An arginine on one of the target's helices meets the starting binder from several sides, and a stretch of hydrophobic surface lies beside it. The target is an SCP2 domain-containing protein from Pseudomonadota, possibly a single domain of it, and the binder is a nanobody.

Target sequence: MTLPLETLKERAAGDALLARFALDFDCALLIGDGDTDWLVRITRGEVVQVTKGPFIMPKTDLRLRAASDTWSKFLAPVPPPGYHDLLALRRFRRIQIEGDIQLMSAYLFYLKRLFALLRA

Starting nanobody: QVQLQESGGGLVQPGGSLRLSCAASGSTDNIVAMGWYRQDPGKGRELVALIFKGGGTSYAGSVKGRFTISRDNAKNTVYLEMSSLKPEDTAVYYCNALLLGRGDSFKDFWGQGTQVTVSS

Computed backbone of the complex, before any changes:
Amino acid sequence: MTLPLETLKERAAGDALLARFALDFDCALLIGDGDTDWLVRITRGEVVQVTKGPFIMPKTDLRLRAASDTWSKFLAPVPPPGYHDLLALRRFRRIQIEGDIQLMSAYLFYLKRLFALLRA
Amino acid sequence: QVQLQESGGGLVQPGGSLRLSCAASGSTDNIVAMGWYRQDPGKGRELVALIFKGGGTSYAGSVKGRFTISRDNAKNTVYLEMSSLKPEDTAVYYCNALLLGRGDSFKDFWGQGTQVTVSS
């Protein structure tokens, strides 16, 4: 099972919680699903572009990468303990987080909601 | 479970000021944001102002520069300082608390509302 990132822009459009967390958030967010990278461009809290890789030296603010098996467990209707949210993935070293960590901390609830929208 | 108690509404002339208060009680540890919404009869609730646990704030464009939200974390109380009030600010104002549960589930709790009337 892969992250349904092709539909993220549609899932995020008009989402009331994302709007509440937006705070003029600007981010070029790279999401790695196994060997496949995705670039998510967020402008003023709106997901404006989602592009499937591969990329050559993309400009990114934040990069979140995990194995496809990790994302499959995270996306389960009832995730196993340790896979239930992004901080659990980080705590147990199941996700690689690189880039602007202060930006991630400032917009943590936006990011939590964004990934929760991928659960279906 | 969270209970919200609003106070401070009333009748004021155009150009006047009011201060709304909202005290949260109950299981408040998981509150990640508090804020104010307002509602005209027959319409949906619209966001007025939010304040996050970390101190970040957000305002509707129609009130920016006139309203200020603040929080006393020790009292789990948020305040809305309203100045330069206009007849179009007339509404029932609802306090909201947003809680974060397991698996990044978000849940809203609402107060009973307080009437603000701006009239000559």
């Amino acid at each position: 099972m892969t992250l349904p990132l092709e539909t993220l822009k549609e899932r995020a459009a008009g989402d009331a919680l994302l709007a509440r967390f937006a705070l003029d958030f600007d981010c070029a967010l790279l999401i790695g699903d196994g060997d496949t990278d995705w670039l998510v461009r967020i402008t003023r809290g709106e997901v404006v572009q989602v592009t499937k890789g591969p990329f050559i030296m993309p400009k990114t603010d934040l990069r979140l990468r995990a194995a496809s098996d990790t994302w499959s467990k995270f996306l389960a209707p009832v995730p196993p303990p340790g896979y239930h949210d992004l901080l659990a993935l980080r705590r147990f070293r199941r996700i690689q987080i690189e880039g602007d960590i202060q930006l991630m901390s400032a917009y943590l609830f936006y990011l939590k909601r964004l990934f929760a929208l991928l659960r279906a | 479970q969270v209970q919200l108690q609003e106070s401070g509404g009333g009748l004021v002339q155009p150009g006047g000021s009011l201060r709304l208060s909202c005290a949260a009680s109950g299981s408040t540890d998981n509150i990640v944001a508090m804020g104010w919404y307002r509602q005209d009869p027959g319409k949906g609730r619209e966001l007025v102002a939010l304040i996050f646990k970390g101190g970040g704030t957000s305002y509707a464009g129609s009130v920016k520069g006139r309203f200020t939200i603040s929080r006393d974390n020790a009292k789990n109380t948020v305040y809305l300082e309203m100045s330069s009030l206009k007849p179009e600010d007339t509404a029932v104002y609802y306090c909201n608390a947003l809680l974060l549960g397991r698996g990044d589930s978000f849940k809203d709790f609402w107060g009973q509302g307080t009437q603000v009337t701006v009239s000559s």

The structures and binding outcomes here are all computer predictions, and none has been measured. Positions run sequentially along each chain, without antibody numbering.

The arginine is the target's R20. At the start, it forms hydrogen bonds with the binder's Y37 and N96 and a salt bridge with its D108. The neighboring target residues L17, F21, L23 and F109 meet hydrophobic binder side chains, while CDR3 reaches the target's D85, K112 and R119. Each design mutates the incumbent, the best sequence up to that point, and is judged against it.

Problem: What happens with G to R at position 103, in CDR3?

Solution: Predicted affinity is higher, and this design becomes the incumbent. The glycine offered only a backbone hydrogen bond to the target's R119. Arginine keeps that bond and lays its long side chain against the target's P79 and R119. The added contact probably outweighs the binder's L100 slipping off the target's F109.

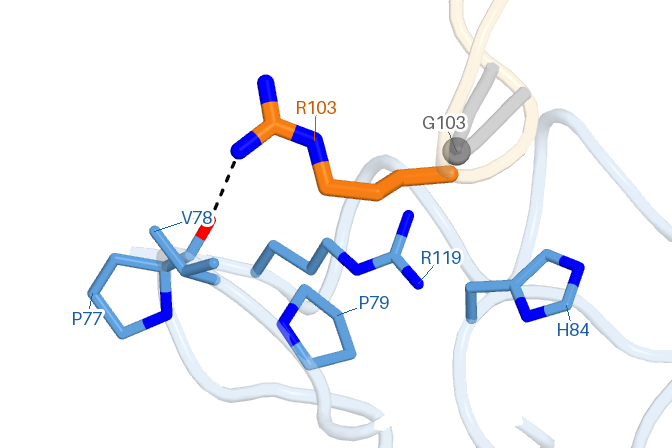
G to R at position 103 near the target's P79 and R119, with the old side chain gray, the new one orange and target residues blue. Throughout, dashed lines are the polar contacts of just the one model drawn; only those that persist from model to model count as bonds in the text.

Problem: How does F to L at position 52, in CDR2, affect binding?

Solution: It is predicted to strengthen binding and is carried forward. Leucine touches the target's F21 and L23, just as phenylalanine did. Meanwhile, the binder's V32 reaches F21 and its L100 returns to F109, so the smaller side chain may let its neighbors settle closer.

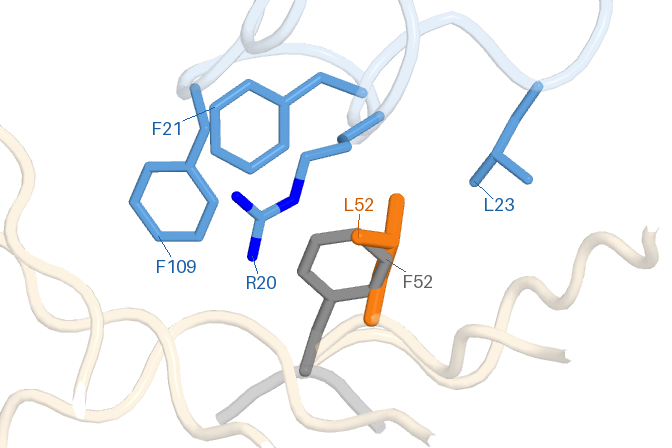
F to L at position 52, with the target's F21, L23 and F109.

Problem: What comes of A to L at position 33, in CDR1?

Solution: The mutation is predicted to be harmless but no help, so the incumbent stays. Alanine had no consistent contact, whereas leucine reaches the target's R20 and F21. The binder's L100 loses F109, however, and the gain and loss may cancel.

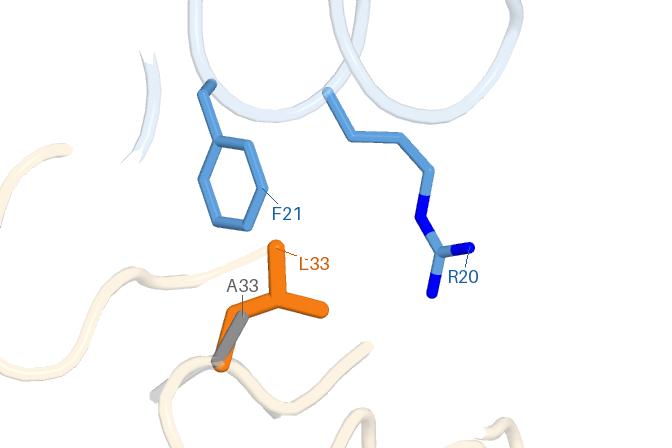
A to L at position 33, beside the target's R20 and F21.

Problem: How does CDR2 fare with L to N at position 50 plus G to R at position 56?

Solution: The pair is predicted to improve binding, and both enter the incumbent. Leucine 50 merely rested against the target's R20, while asparagine hydrogen bonds to both its backbone and its side chain. Glycine 56 grazed the target's L23, while arginine lies against it and bonds to the backbone of the target's A106. The binder's L100 again leaves F109. The new polar contacts plausibly explain the gain, though this design cannot divide the credit.

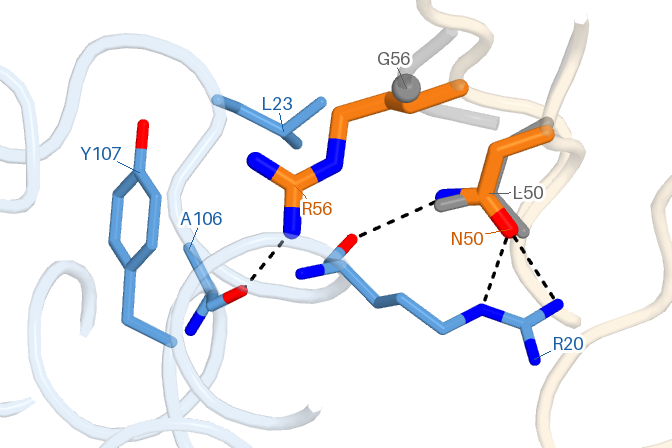
L to N at position 50 and G to R at position 56, with the target's R20, L23 and A106.

Problem: What follows from N to T at position 50?

Solution: Predicted affinity is much lower, and asparagine stays. Threonine still touches and hydrogen bonds to the target's R20, but the bond to that residue's backbone is gone, and the binder's V32 loses the target's F21. Asparagine's amide can donate and accept through separate atoms, an arrangement that a short hydroxyl side chain probably cannot reproduce.

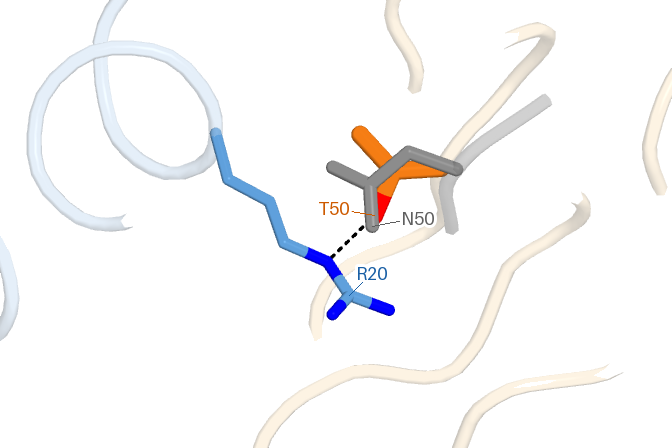
N to T at position 50, next to the target's R20.

Problem: What is the effect of D to E at position 108, in CDR3?

Solution: Predicted affinity is about the same, and the incumbent is unchanged. Both acids form a salt bridge with the target's R20, whose flexible side chain can presumably accommodate the extra length.

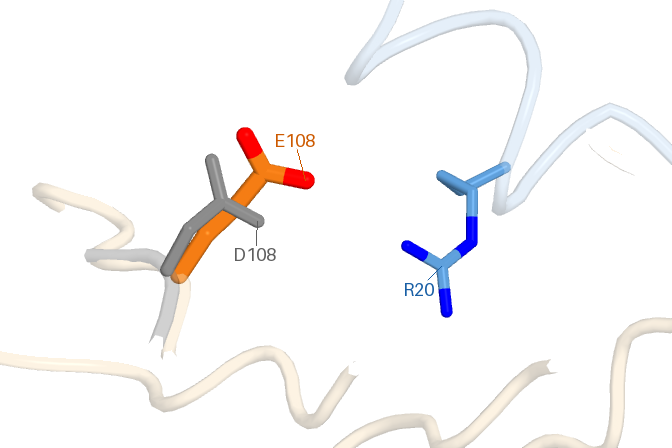
D to E at position 108, with the target's R20.

Problem: Where does D to Y at position 104, in CDR3, lead?

Solution: It is predicted to impair binding severely and is dropped. Aspartate forms a salt bridge with the target's K112 and a hydrogen bond to the backbone of L86, despite lying close to the negative D85. Tyrosine keeps the L86 bond, touches the target's F74 and bonds to D85, but gives up the salt bridge. The binder's L100 also shifts from K112 to F109. The charge pair appears to be worth more than the ring's new contacts.

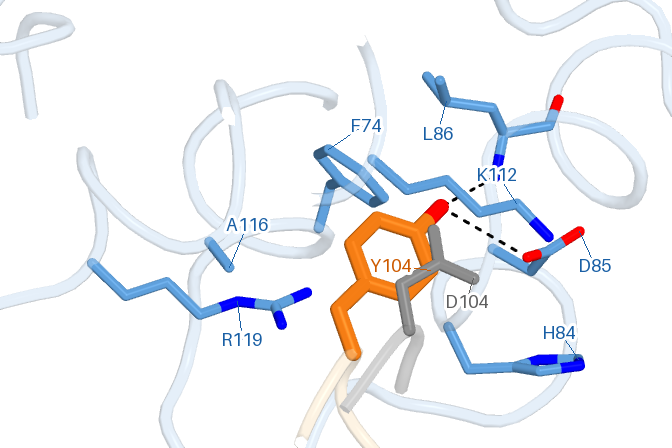
D to Y at position 104, among the target's F74, D85, L86 and K112.

Problem: What if A to L at position 33 is combined with D to E at position 108?

Solution: Together they are predicted to weaken binding, although each was neutral alone, and neither is kept. Glutamate preserves the salt bridge to the target's R20, and leucine again meets R20 and F21. The binder's Y37 now rests against R20, but its L52 loses F21 and its L98 loses R20. Two larger side chains may crowd a spot that can absorb either one.

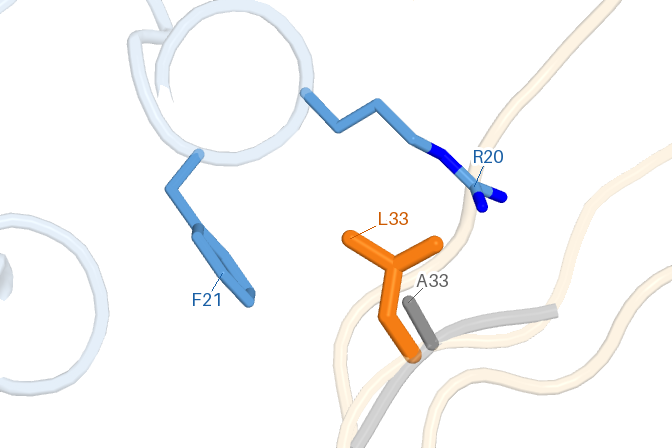
A to L at position 33, with the target's R20 and F21.

Problem: How does the binder respond to R to Y at position 56?

Solution: Predicted affinity is lower, so arginine remains. Tyrosine keeps the contact with the target's L23 but loses the hydrogen bond to the A106 backbone. This suggests that arginine's long reach and hydrogen-bonding tip contribute something beyond bulk.

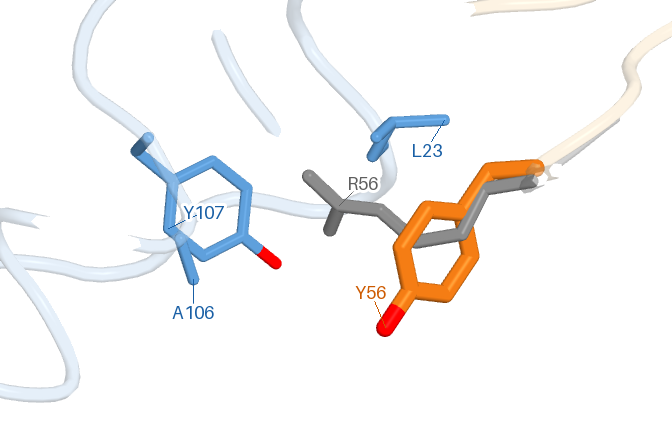
R to Y at position 56, near the target's L23, A106 and Y107.

Problem: What does F to D at position 106, in CDR3, do?

Solution: It is predicted to be very harmful, and the incumbent stands. Phenylalanine lies against the target's L17, F21 and R113. Aspartate still touches L17 and gains a salt bridge to R113, but loses F21. The binder's L52 and R56 also leave the target's L23, and its D104 loses the bond to L86. A charge pair seems a poor substitute for a ring on this largely hydrophobic patch.

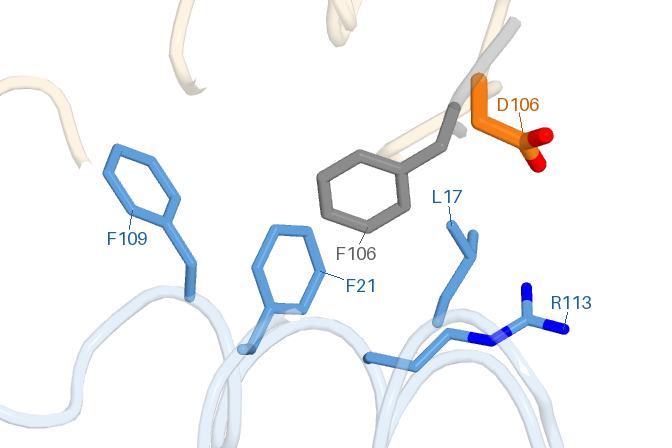
F to D at position 106, with the target's L17, F21 and R113.

Problem: What results from L to V at position 98, in CDR3, together with D to E at position 108?

Solution: The combination is predicted to be helpful and becomes the incumbent. Leucine 98 touched the target's L17, R20 and F21, whereas valine touches only L17. Glutamate 108 also rests on L17, and the salt bridge to R20 disappears. In exchange, the backbone of the binder's M34 hydrogen bonds to R20. The smaller valine may give R20 room to reach that backbone. Glutamate was neutral alone, but valine is never tested without it, so the gain belongs to the pair.

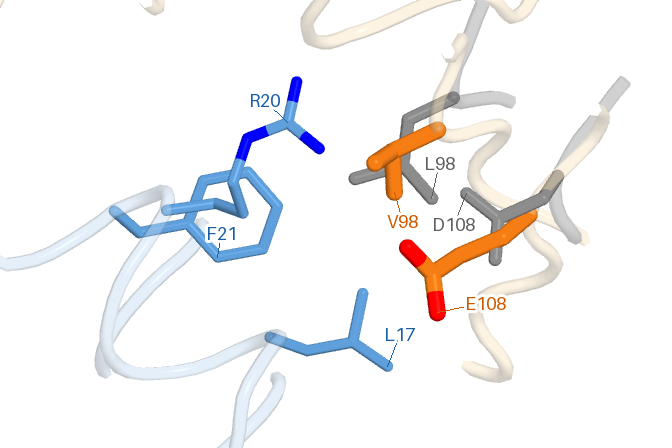
L to V at position 98 and D to E at position 108, with the target's L17, R20 and F21.

Problem: How do N to L at position 50 and R to D at position 103 play out?

Solution: They are predicted to weaken binding greatly and are discarded. Leucine touches the target's R20 but cannot replace asparagine's hydrogen bonds. The binder's M34 and L47 also lose R20, though its Y37 gains contact. Aspartate 103 keeps the P79 contact and the backbone bond to the target's R119, but lacks the bond that arginine now makes to the P77 backbone. Either mutation could contribute to the drop.

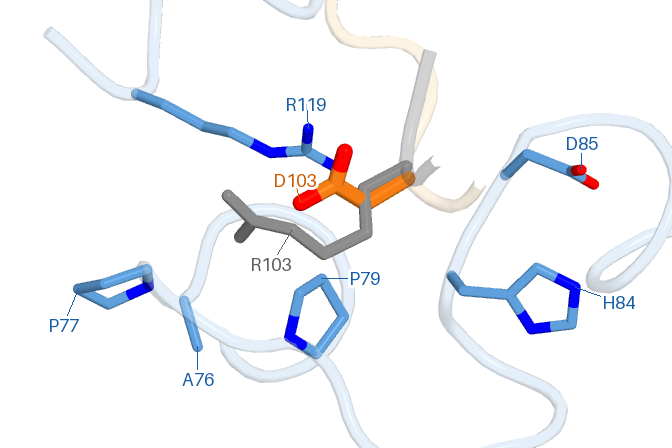
R to D at position 103, among the target's P77, P79, D85 and R119.

Problem: What happens with N to W at position 96, in CDR3?

Solution: The mutation is predicted to impair binding and is not adopted. Tryptophan leans on the target's R20 where asparagine made a hydrogen bond. The binder's M34 and N50 each lose a bond to R20, and its L47 loses contact, although its R56 reaches the target's Y107. The large ring probably nudges R20 away from its partners.

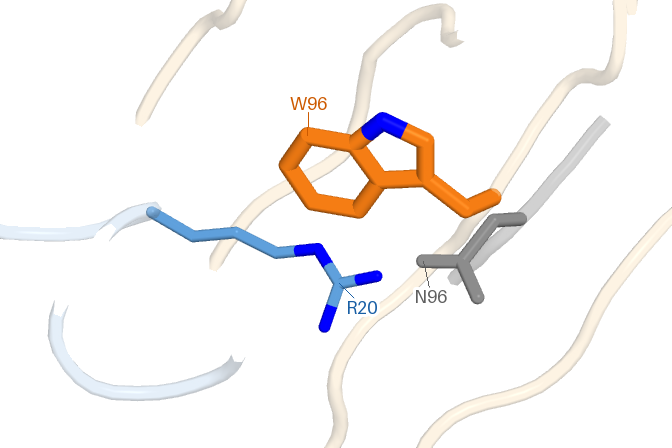
N to W at position 96, beside the target's R20.

Problem: What about N to L at position 50 with R to Y at position 103?

Solution: Predicted affinity is lower, and the incumbent holds. As before, the target's R20 loses its bonds to position 50 and the binder's M34, along with its L47 contact. Tyrosine 103 lacks the P77 bond, but keeps the backbone bond to R119 and lies against the target's P79 and H84. The drop is smaller than with aspartate in the same background, suggesting that these target loops suit a large side chain better than a short acid.

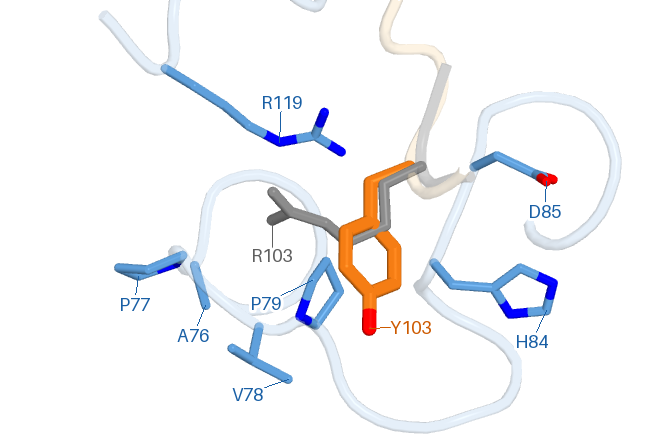
R to Y at position 103, with the target's P77, P79, H84 and R119.

Problem: How do G to L at position 35, in CDR1, and K to D at position 53, in CDR2, affect the design?

Solution: Predicted affinity is far lower, and neither is retained. Glycine 35 only brushed the target's R20. Leucine presses against it, and R20 loses a bond to the binder's N50 along with its links to M34 and L47. Lysine 53 had no lasting contact, and aspartate just skims the target's F109. Crowding of R20 is a plausible cause, but the charge reversal may also matter.

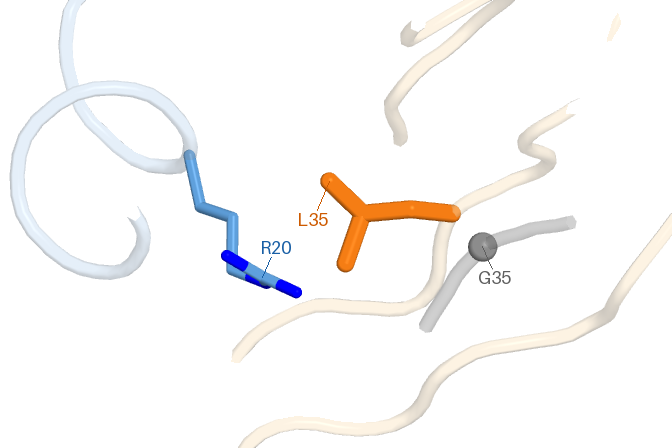
G to L at position 35, next to the target's R20.

Problem: What comes of L to E at position 52 with F to Q at position 106?

Solution: The pair is predicted to be highly harmful and is set aside. Glutamate 52 keeps the target's F21 but loses L23. Glutamine 106 holds only R113, giving up the ring's contacts with L17, F21 and K112. The binder's V32 leaves F21, and its M34 loses the R20 bond. Both mutations put polar groups on hydrophobic surface, a likely cost, though their shares cannot be separated.

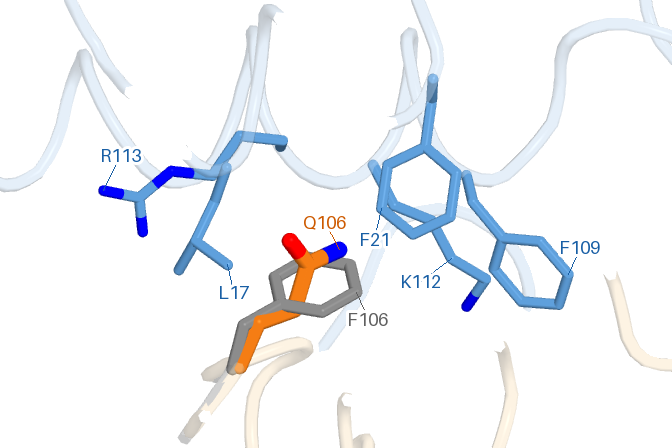
F to Q at position 106, with the target's L17, F21, K112 and R113.

Problem: What is the effect of N to K at position 96?

Solution: It is predicted to weaken binding sharply, so asparagine and its hydrogen bond to the target's R20 stay. The modelled complex is too uncertain for its contacts to be read. Repulsion between lysine and R20 is a reasonable guess, as is crowding by the longer side chain.

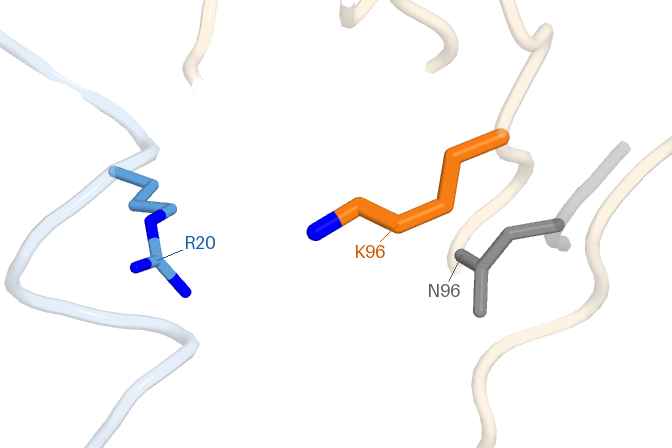
N to K at position 96, with the target's R20.

Problem: How does D to K at position 104 fare?

Solution: Predicted affinity is much lower, and aspartate is kept. Lysine touches the target's H84 and D85 but loses the K112 salt bridge and the L86 backbone bond. The binder's R103 lets go of P79 and R119, and its M34 loses R20, although its R56 gains Y107. As with tyrosine, removing the acid near D85 does not seem to repay losing the partner of K112.

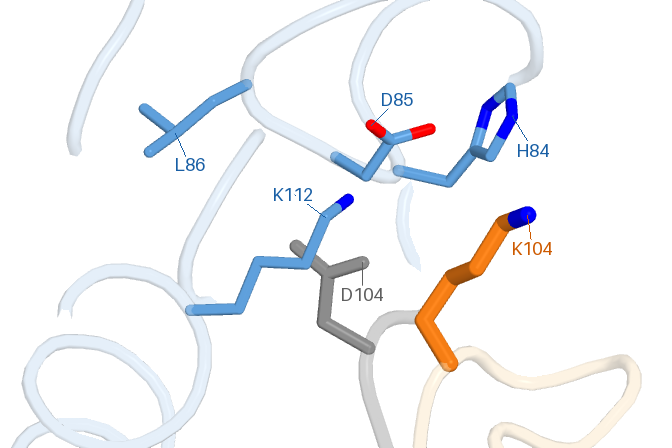
D to K at position 104, among the target's H84, D85, L86 and K112.

The best design overall carries L to N at position 50, F to L at 52, G to R at 56, L to V at 98, G to R at 103 and D to E at 108. Its predicted affinity is much higher than the starting nanobody's, and its interface is modelled with confidence.

Final nanobody: QVQLQESGGGLVQPGGSLRLSCAASGSTDNIVAMGWYRQDPGKGRELVANILKGGRTSYAGSVKGRFTISRDNAKNTVYLEMSSLKPEDTAVYYCNAVLLGRRDSFKEFWGQGTQVTVSS

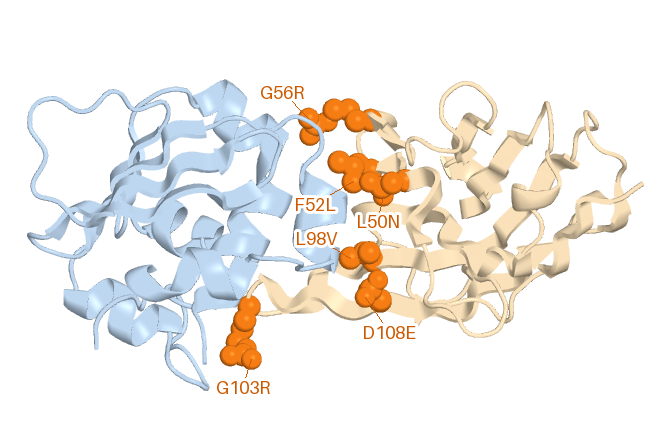
The whole final complex, with the target pale blue, the binder pale orange and side chains that differ from the start as orange spheres.

The predictions favor a binder that gives the target's R20 room and neutral hydrogen-bond partners: asparagines at 50 and 96, Y37 and the M34 backbone. A salt bridge from position 108 appears dispensable when valine occupies 98. Across the target's L17, F21, L23 and F109, they favor hydrophobic binder side chains, notably phenylalanine at 106 and leucine at 52, supported by V32, V98 and L100. Farther out, they favor aspartate at 104 to pair with the target's K112, and arginines at 56 and 103 that lie along the surface and reach backbone groups. They disfavor added bulk or positive charge beside R20, polar replacements on the hydrophobic patch, and giving up the K112 salt bridge.